The target was the activator of HSP90 ATPase from Chloroflexota.

Target sequence: MIPPAFDGTTRLTVQRTFPAARERVFRAWTQREALIQWFRPEGKGIIISKLEVQVGGSFCFDLADGSDTLVGTYLEIVRPEKLVFTWSSAATNNKETVVTVEFSEHGLVTQVVLTHERFSNKAMRSLHQAGWLSLLDQLDNSYLHHS

Starting minibinder: MLSREQLRRFVFLIEVLLIRLRRRDPRLRGLPPSFALVLVEDDDPEVTFRGADGRTFTRPRSEADEGFERFFRSLGPEPYREFLRVRREFRRSL

Predicted structure:
Amino acid sequence: MIPPAFDGTTRLTVQRTFPAARERVFRAWTQREALIQWFRPEGKGIIISKLEVQVGGSFCFDLADGSDTLVGTYLEIVRPEKLVFTWSSAATNNKETVVTVEFSEHGLVTQVVLTHERFSNKAMRSLHQAGWLSLLDQLDNSYLHHS
Amino acid sequence: MLSREQLRRFVFLIEVLLIRLRRRDPRLRGLPPSFALVLVEDDDPEVTFRGADGRTFTRPRSEADEGFERFFRSLGPEPYREFLRVRREFRRSL
Repeated sequence: MIPPAFDGTTRLTVQRTFPAARERVFRAWTQREALIQWFRPEGKGIIISKLEVQVGGSFCFDLADGSDTLVGTYLEIVRPEKLVFTWSSAATNNKETVVTVEFSEHGLVTQVVLTHERFSNKAMRSLHQAGWLSLLDQLDNSYLHHS
Repeated sequence: MLSREQLRRFVFLIEVLLIRLRRRDPRLRGLPPSFALVLVEDDDPEVTFRGADGRTFTRPRSEADEGFERFFRSLGPEPYREFLRVRREFRRSL
């Protein structure tokens, strides 16, 4: 139940399909052990100080070099097909944004559709577009590829 | 010009094709595992894809098909024939 983006904000949607079972892809987004392996913004590792994967629960990822902290709250969890969470960091100028990740299984592959919305401007959106493309490569190459 | 939903469907079919090709041909396993499609708004005149070297690129939405065709042709005659078949079947479903 995310409101439309007629508040002067902008959004992006990324579609990417992975050769892995949906449950495995979903666990990669919700398990500490998986996240520390693949979720490496700008190639940097994270330190997970909080990960409460439940509606109303929070996450807090500190970039290992100390340059940023990513925080959010889970708004919706429909295992294994949907995650909705808030997202803020220095890269969002500490303003709250919203990420929706939808997982659809089609035979032996899983389609992921990620929508990130409520960016304050196009430059912020473009920065996160580049970041998500790189992160989704790392999900495939660094984690899911090692079956 | 394809609608947002039509483009997403076409890209999904292309992603599946690439996954199958990489499974069959070990020489293709060093390529990016799939394409990523980025859409900003329904009327966005541009689309962003990953290229054969794993780097991203942006093209006018009306030229997206040409980029995919060039990519699959570079993989060899069999991948190219399969791309043309997938595209033909997709176009029939429009």

Every structure and effect reported here was computed by a predictive model, not measured.

Round 1 tried F12I+L37P. Summed up briefly, predicted binding was far worse. In helix 1, binder F12 had rested against target T17, H106, V109 and Q111, while L37 in strand 1 had paired backbones with target Q15. The variant could not be placed reliably. Proline lacks an amide hydrogen and may have broken the pairing, though the lost ring could also have mattered.

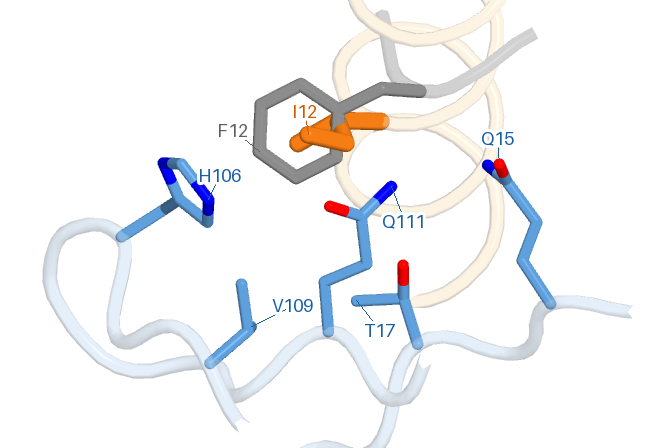
F12I, with the old side chain gray, the new one orange, and target Q15, T17, H106, V109 and Q111 blue. In every panel, a dashed line is a polar contact in that particular model; the discussion ignores those that don't recur across predictions.

Round 2 tried L39A in strand 1. This variant was one to drop, as it was predicted to bind worse. Backbone pairing with target T13 disappeared, and binder V40 left target R125. Alanine can make the same backbone bonds, so leucine may have helped seat the strand.

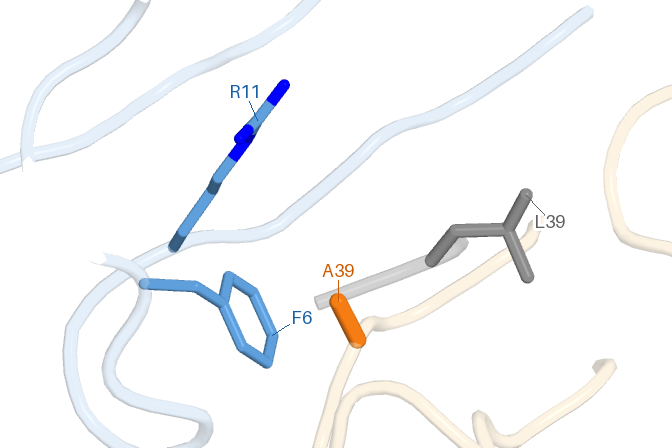
L39A near target F6 and R11, with the old binder laid onto the new pose.

In round 3 the binder carried I19L, which underperformed the parent sequence in modelled binding. In helix 1, isoleucine had touched target T17, P19 and V109, but leucine kept only P19. Branching close to the backbone seemed to fit this patch better.

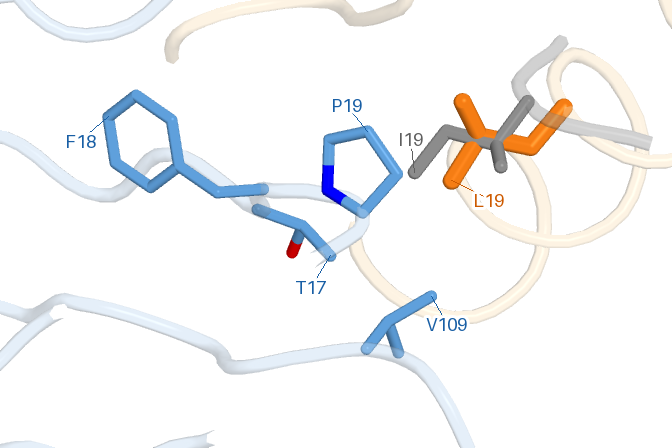
I19L beside target T17, F18, P19 and V109.

Round 4 tried R4E+R50S, which won against the parent sequence on predicted affinity and was kept. Binder position 4 in helix 1 lost its hydrogen bond to target T13, and position 50 in strand 2 lost its salt bridge to target D137. However, binder S34 now bonded to that aspartate, and binder R22 formed a salt bridge with target D140. The rearrangement may have outweighed the losses, but neither substitution could be credited alone.

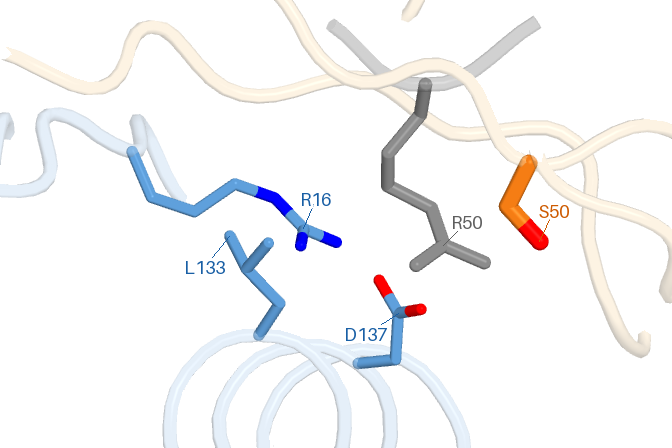
R50S beside target R16, L133 and D137.

Round 5 tried I19W+D42E. Relative to the parent sequence, it was expected to bind far worse. Binder W19 reached target P19 and L108 but gave up T17, F18 and V109, suggesting a ring too bulky for the site. In the binder's loop, E42 lost the salt bridges to target K122 and R125 despite keeping its charge.

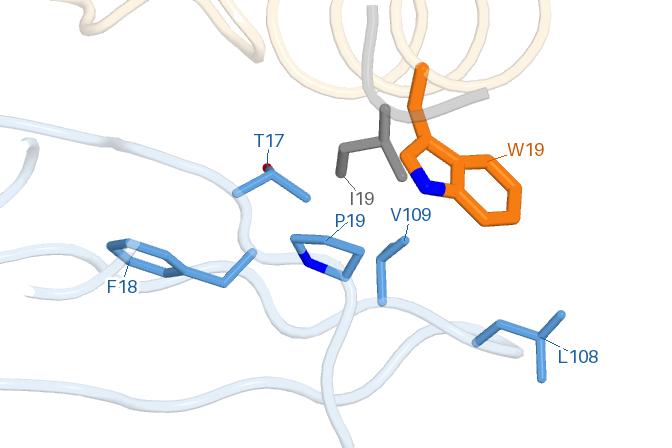
I19W among target T17, F18, P19, L108 and V109.

Round 6 tried E41D in that loop. In a word, the prediction was better, and D41 joined the parent sequence. Glutamate had merely leaned on target R11. Aspartate paired with that residue's backbone, hydrogen-bonded to target T10 and formed a salt bridge with target R125, which binder D43 gave up. The shorter side chain apparently let the strand pairing extend.

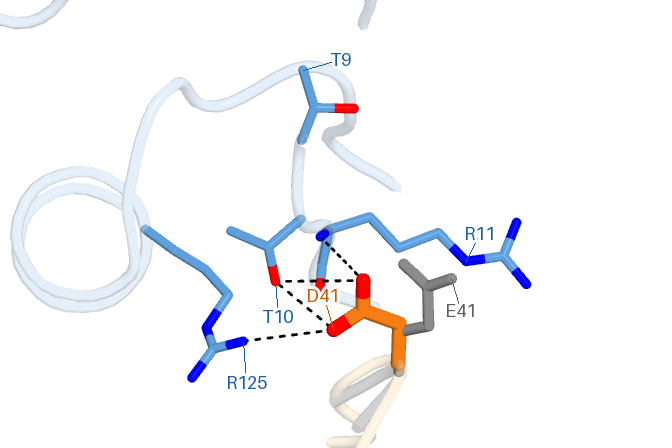
E41D beside target T9, T10, R11 and R125.

Round 7's variant, I19Y+R29S+F35W, was a discard, with far weaker predicted binding. Like tryptophan, binder Y19 reached target L108 and lost T17 and F18. Neither S29 in a binder loop nor W35 in strand 1 held a steady contact, making position 19 the likeliest cause, though not an isolated one.

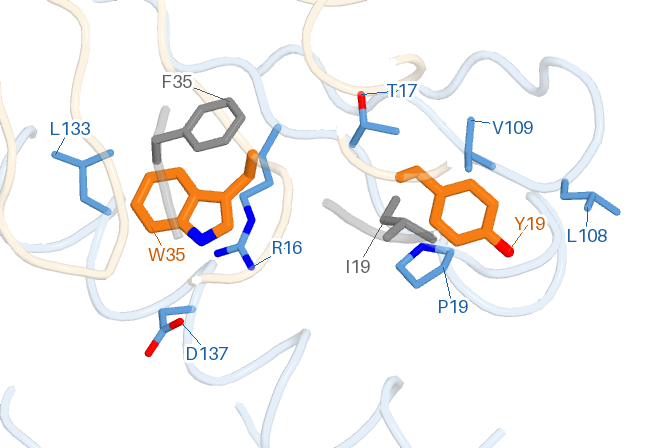
I19Y and F35W with target residues including R16, T17, P19, L108 and V109.

In round 8 the binder carried E15Q+S50R, which outperformed the parent sequence in computed binding and replaced it. Binder Q15 in helix 1 kept its bonds to target T17 and added one to the backbone of target Q15, plausibly because an amide can donate hydrogen bonds where a carboxylate cannot. Restoring binder R50 recovered the salt bridge to target D137. Either change could have helped.

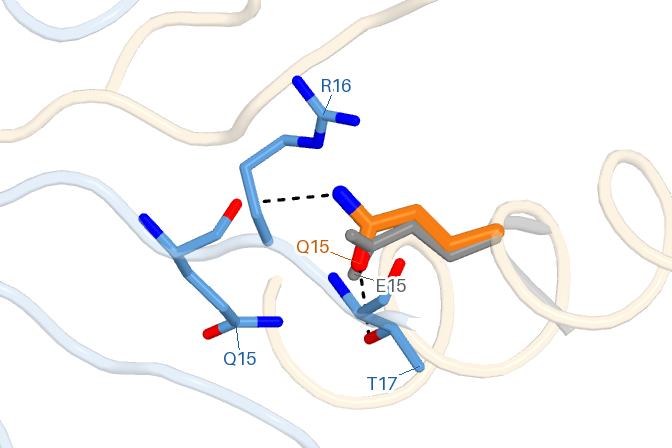
Binder E15Q beside target Q15, R16 and T17.

Round 9 tried R22N+S34W+V38Q, which lost heavily to the parent sequence on predicted affinity. In helix 1, the shorter, neutral N22 no longer reached target D140, N141 or H145. In strand 1, W34 lay against target R16 but lost the bond to target D137. A new hydrogen bond from binder Q38 to target Q129 evidently did not compensate.

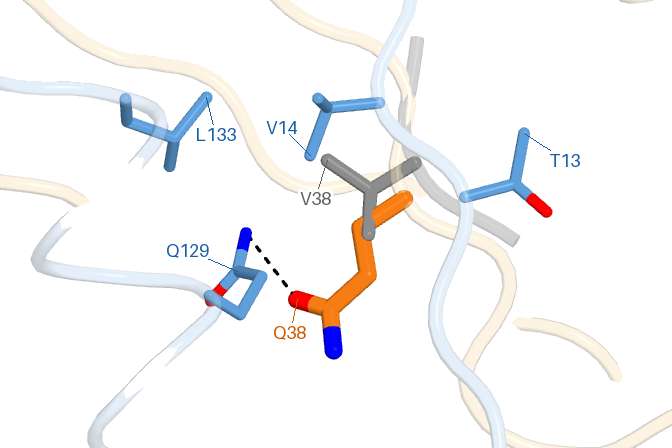
V38Q beside target T13, V14, Q129 and L133.

Round 10 repeated L39A. Relative to the current parent sequence, it was expected to bind far worse. Pairing with target T13 failed again, and binder L37 also lost its backbone bond to target Q15. This supported the idea that L39 held the strand in place.

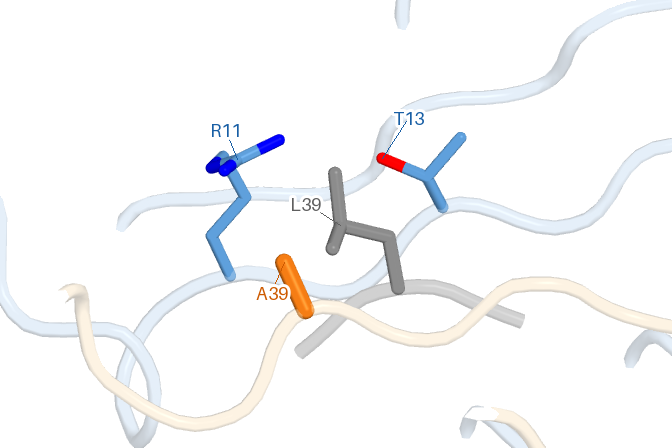
L39A beside target R11 and T13.

Round 11 tried F12N+A36Y. In short, predicted binding was much worse. Binder N12 traded the ring's broad packing for a hydrogen bond to target T17. In strand 1, Y36 engaged target V14, R16, L133, L136 and D137, but binder S34 and T48 lost their contacts there. Tyrosine may have crowded its neighbours, although its effect could not be separated from losing F12.

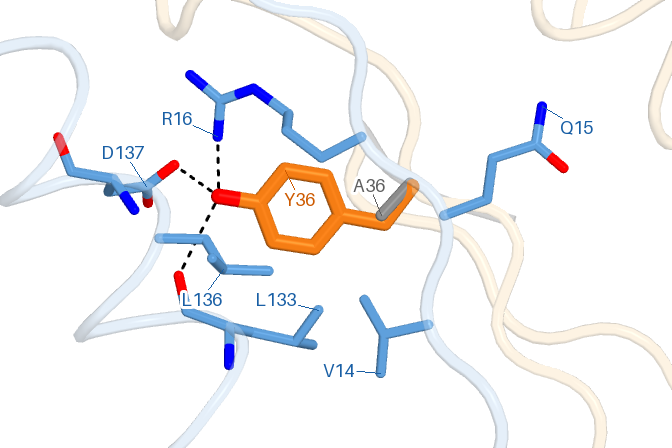
A36Y among target V14, Q15, R16, L133, L136 and D137.

Round 12's variant, R8S+A36E+D41H, was one to drop, modelled as binding far worse. Binder S8 in helix 1 kept its backbone bond to target Q15. Binder E36 gained a salt bridge to target R16 but sat near the like charge of target D137. Binder H41 bonded to target T13 instead of T10 and R11. Repulsion and lost loop pairing were both plausible costs.

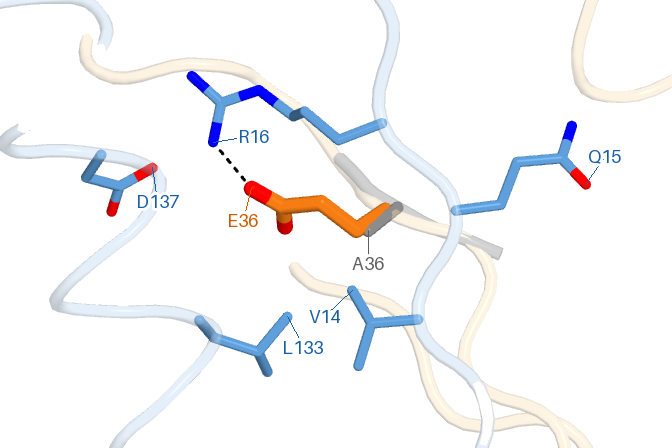
A36E among target V14, Q15, R16, L133 and D137.

In round 13 the binder carried R8G+L39V, which greatly underperformed the parent sequence in predicted binding. Both positions kept their backbone bonds, so local contacts did not explain the result. Glycine may have loosened helix 1, where binder R22 lost target D140 and N141.

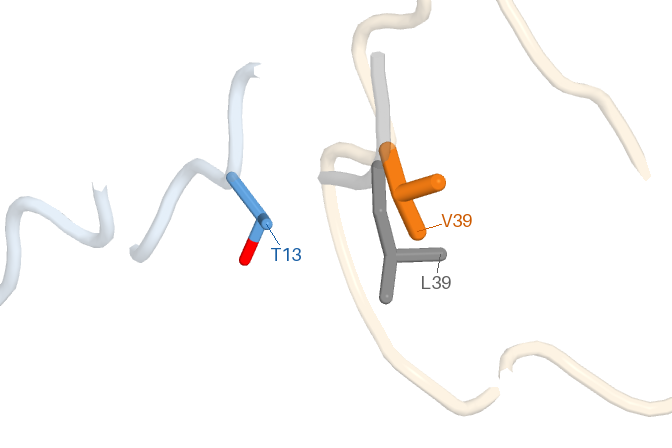
L39V beside target T13.

Round 14 tried L37Y+D41N+D42W, which lost to the parent sequence by a wide margin on computed affinity. Binder Y37 still touched target Q15 but no longer paired with its backbone. Binder N41 lost the bonds to target T10 and R11, and W42 lost the salt bridge to the latter. Strand pairing and charge attraction seemed to suffer together.

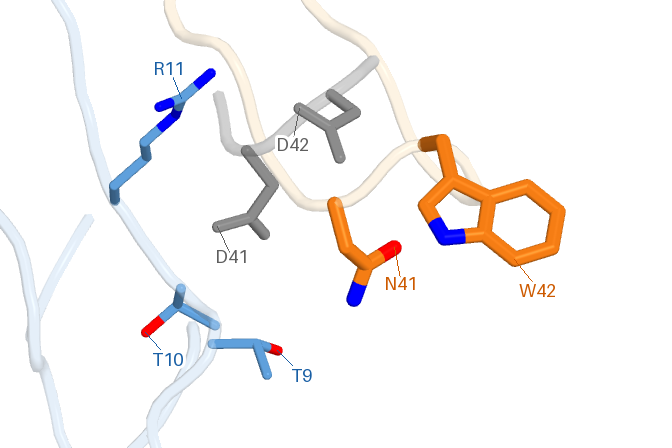
D41N and D42W beside target T9, T10 and R11.

Round 15 tried F12L+Q15E. Relative to the parent sequence, it was predicted to bind much worse. Binder L12 kept target T17 and H106 but missed V109 and Q111, suggesting that leucine was too small to cover the patch. Binder E15 also surrendered the backbone contact gained in round 8.

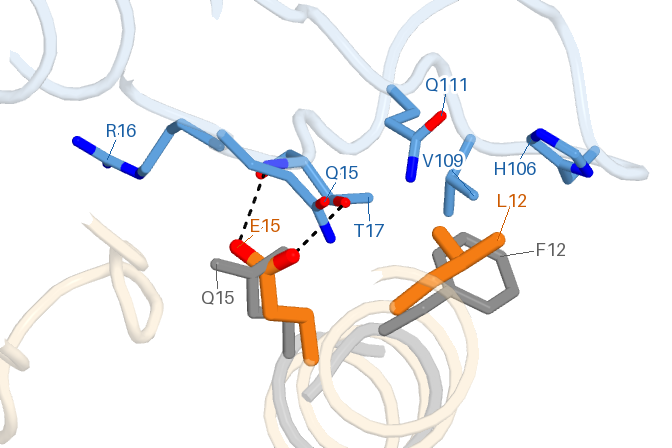
Binder F12L and Q15E with target Q15, R16, T17, H106, V109 and Q111.

Round 16 tried P33A+F35I+V40T. In a word, predicted binding was better, and all three were kept. Binder loop position 33 still made no lasting contact, and position 35 still only grazed target R16. In strand 1, T40 kept target R125 and added target L12. Elsewhere, binder I19, R23 and R29 picked up target V109, P19 and H145, respectively. This suggested a subtle reseating, attributable to no single substitution.

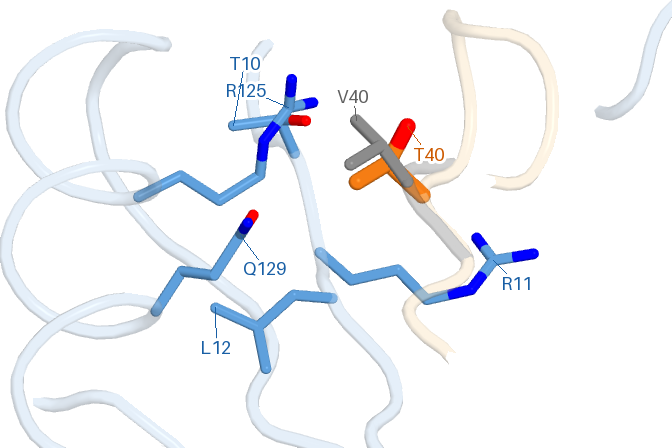
V40T among target T10, R11, L12, R125 and Q129.

Round 17's variant, R23W+T40E+D41W, was a discard, predicted to bind far worse. In helix 1, W23 lost the hydrogen bond to the backbone of target P19. Binder E40 lost its packing against target L12 and R125, and W41 exchanged aspartate's polar network for contact with target F6. The binder shifted on the target, perhaps because several anchors went at once.

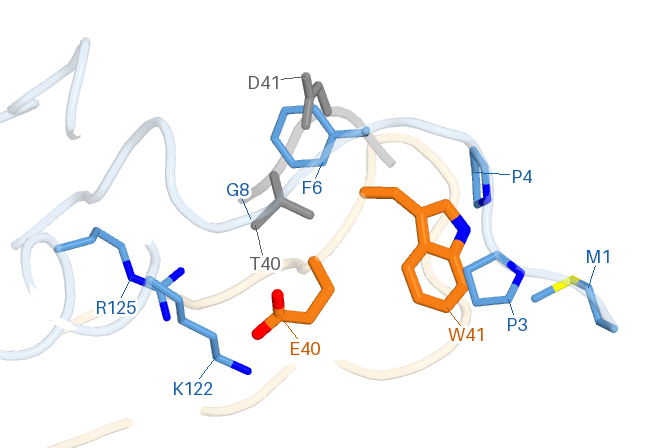
D41W and T40E near target F6, G8, K122 and R125, with the old binder laid onto the new pose.

The best design came from round 16. It carried R4E+E15Q+P33A+F35I+V40T+E41D and was predicted to bind far better than the start, with a confidently modelled interface.

Final sequence: MLSEEQLRRFVFLIQVLLIRLRRRDPRLRGLPASIALVLTDDDDPEVTFRGADGRTFTRPRSEADEGFERFFRSLGPEPYREFLRVRREFRRSL

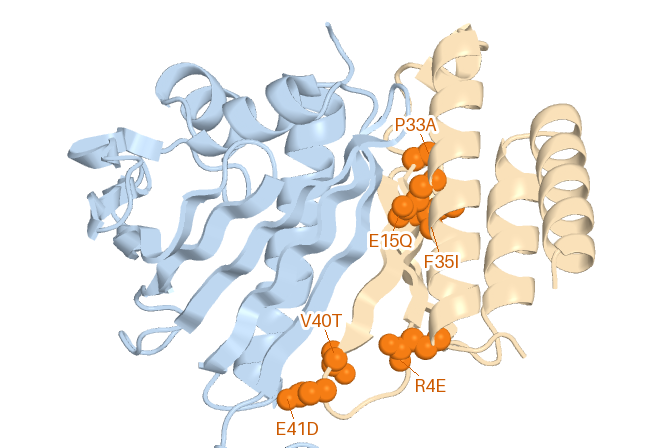
The final complex, with the target pale blue, the binder pale orange and side chains that differ from the start as orange spheres.

Overall, the predictions favored a binder whose L37, L39 and D41 paired backbones with target Q15, T13 and R11, with leucine at 39 and a short acid at 41. Acidic binder residues 41 to 43 complemented target K122 and R125. On helix 1, the preferred set was an aromatic F12 spanning target T17, H106, V109 and Q111, an amide at 15 facing the target backbone, and a beta-branched I19 beside target T17 and P19. Binder R22 and R50 supplied positive charge opposite target D140 and D137, with small residues at binder 34 and 36.

The predictions disfavored alanine at binder 39 and leucine at 19 as single substitutions. Less certainly, because they came in combinations, they also disfavored large rings at 19, 34, 36 or 41, smaller residues at 12, proline in the pairing strand, an acid at 36 and removal of the loop's negative charge.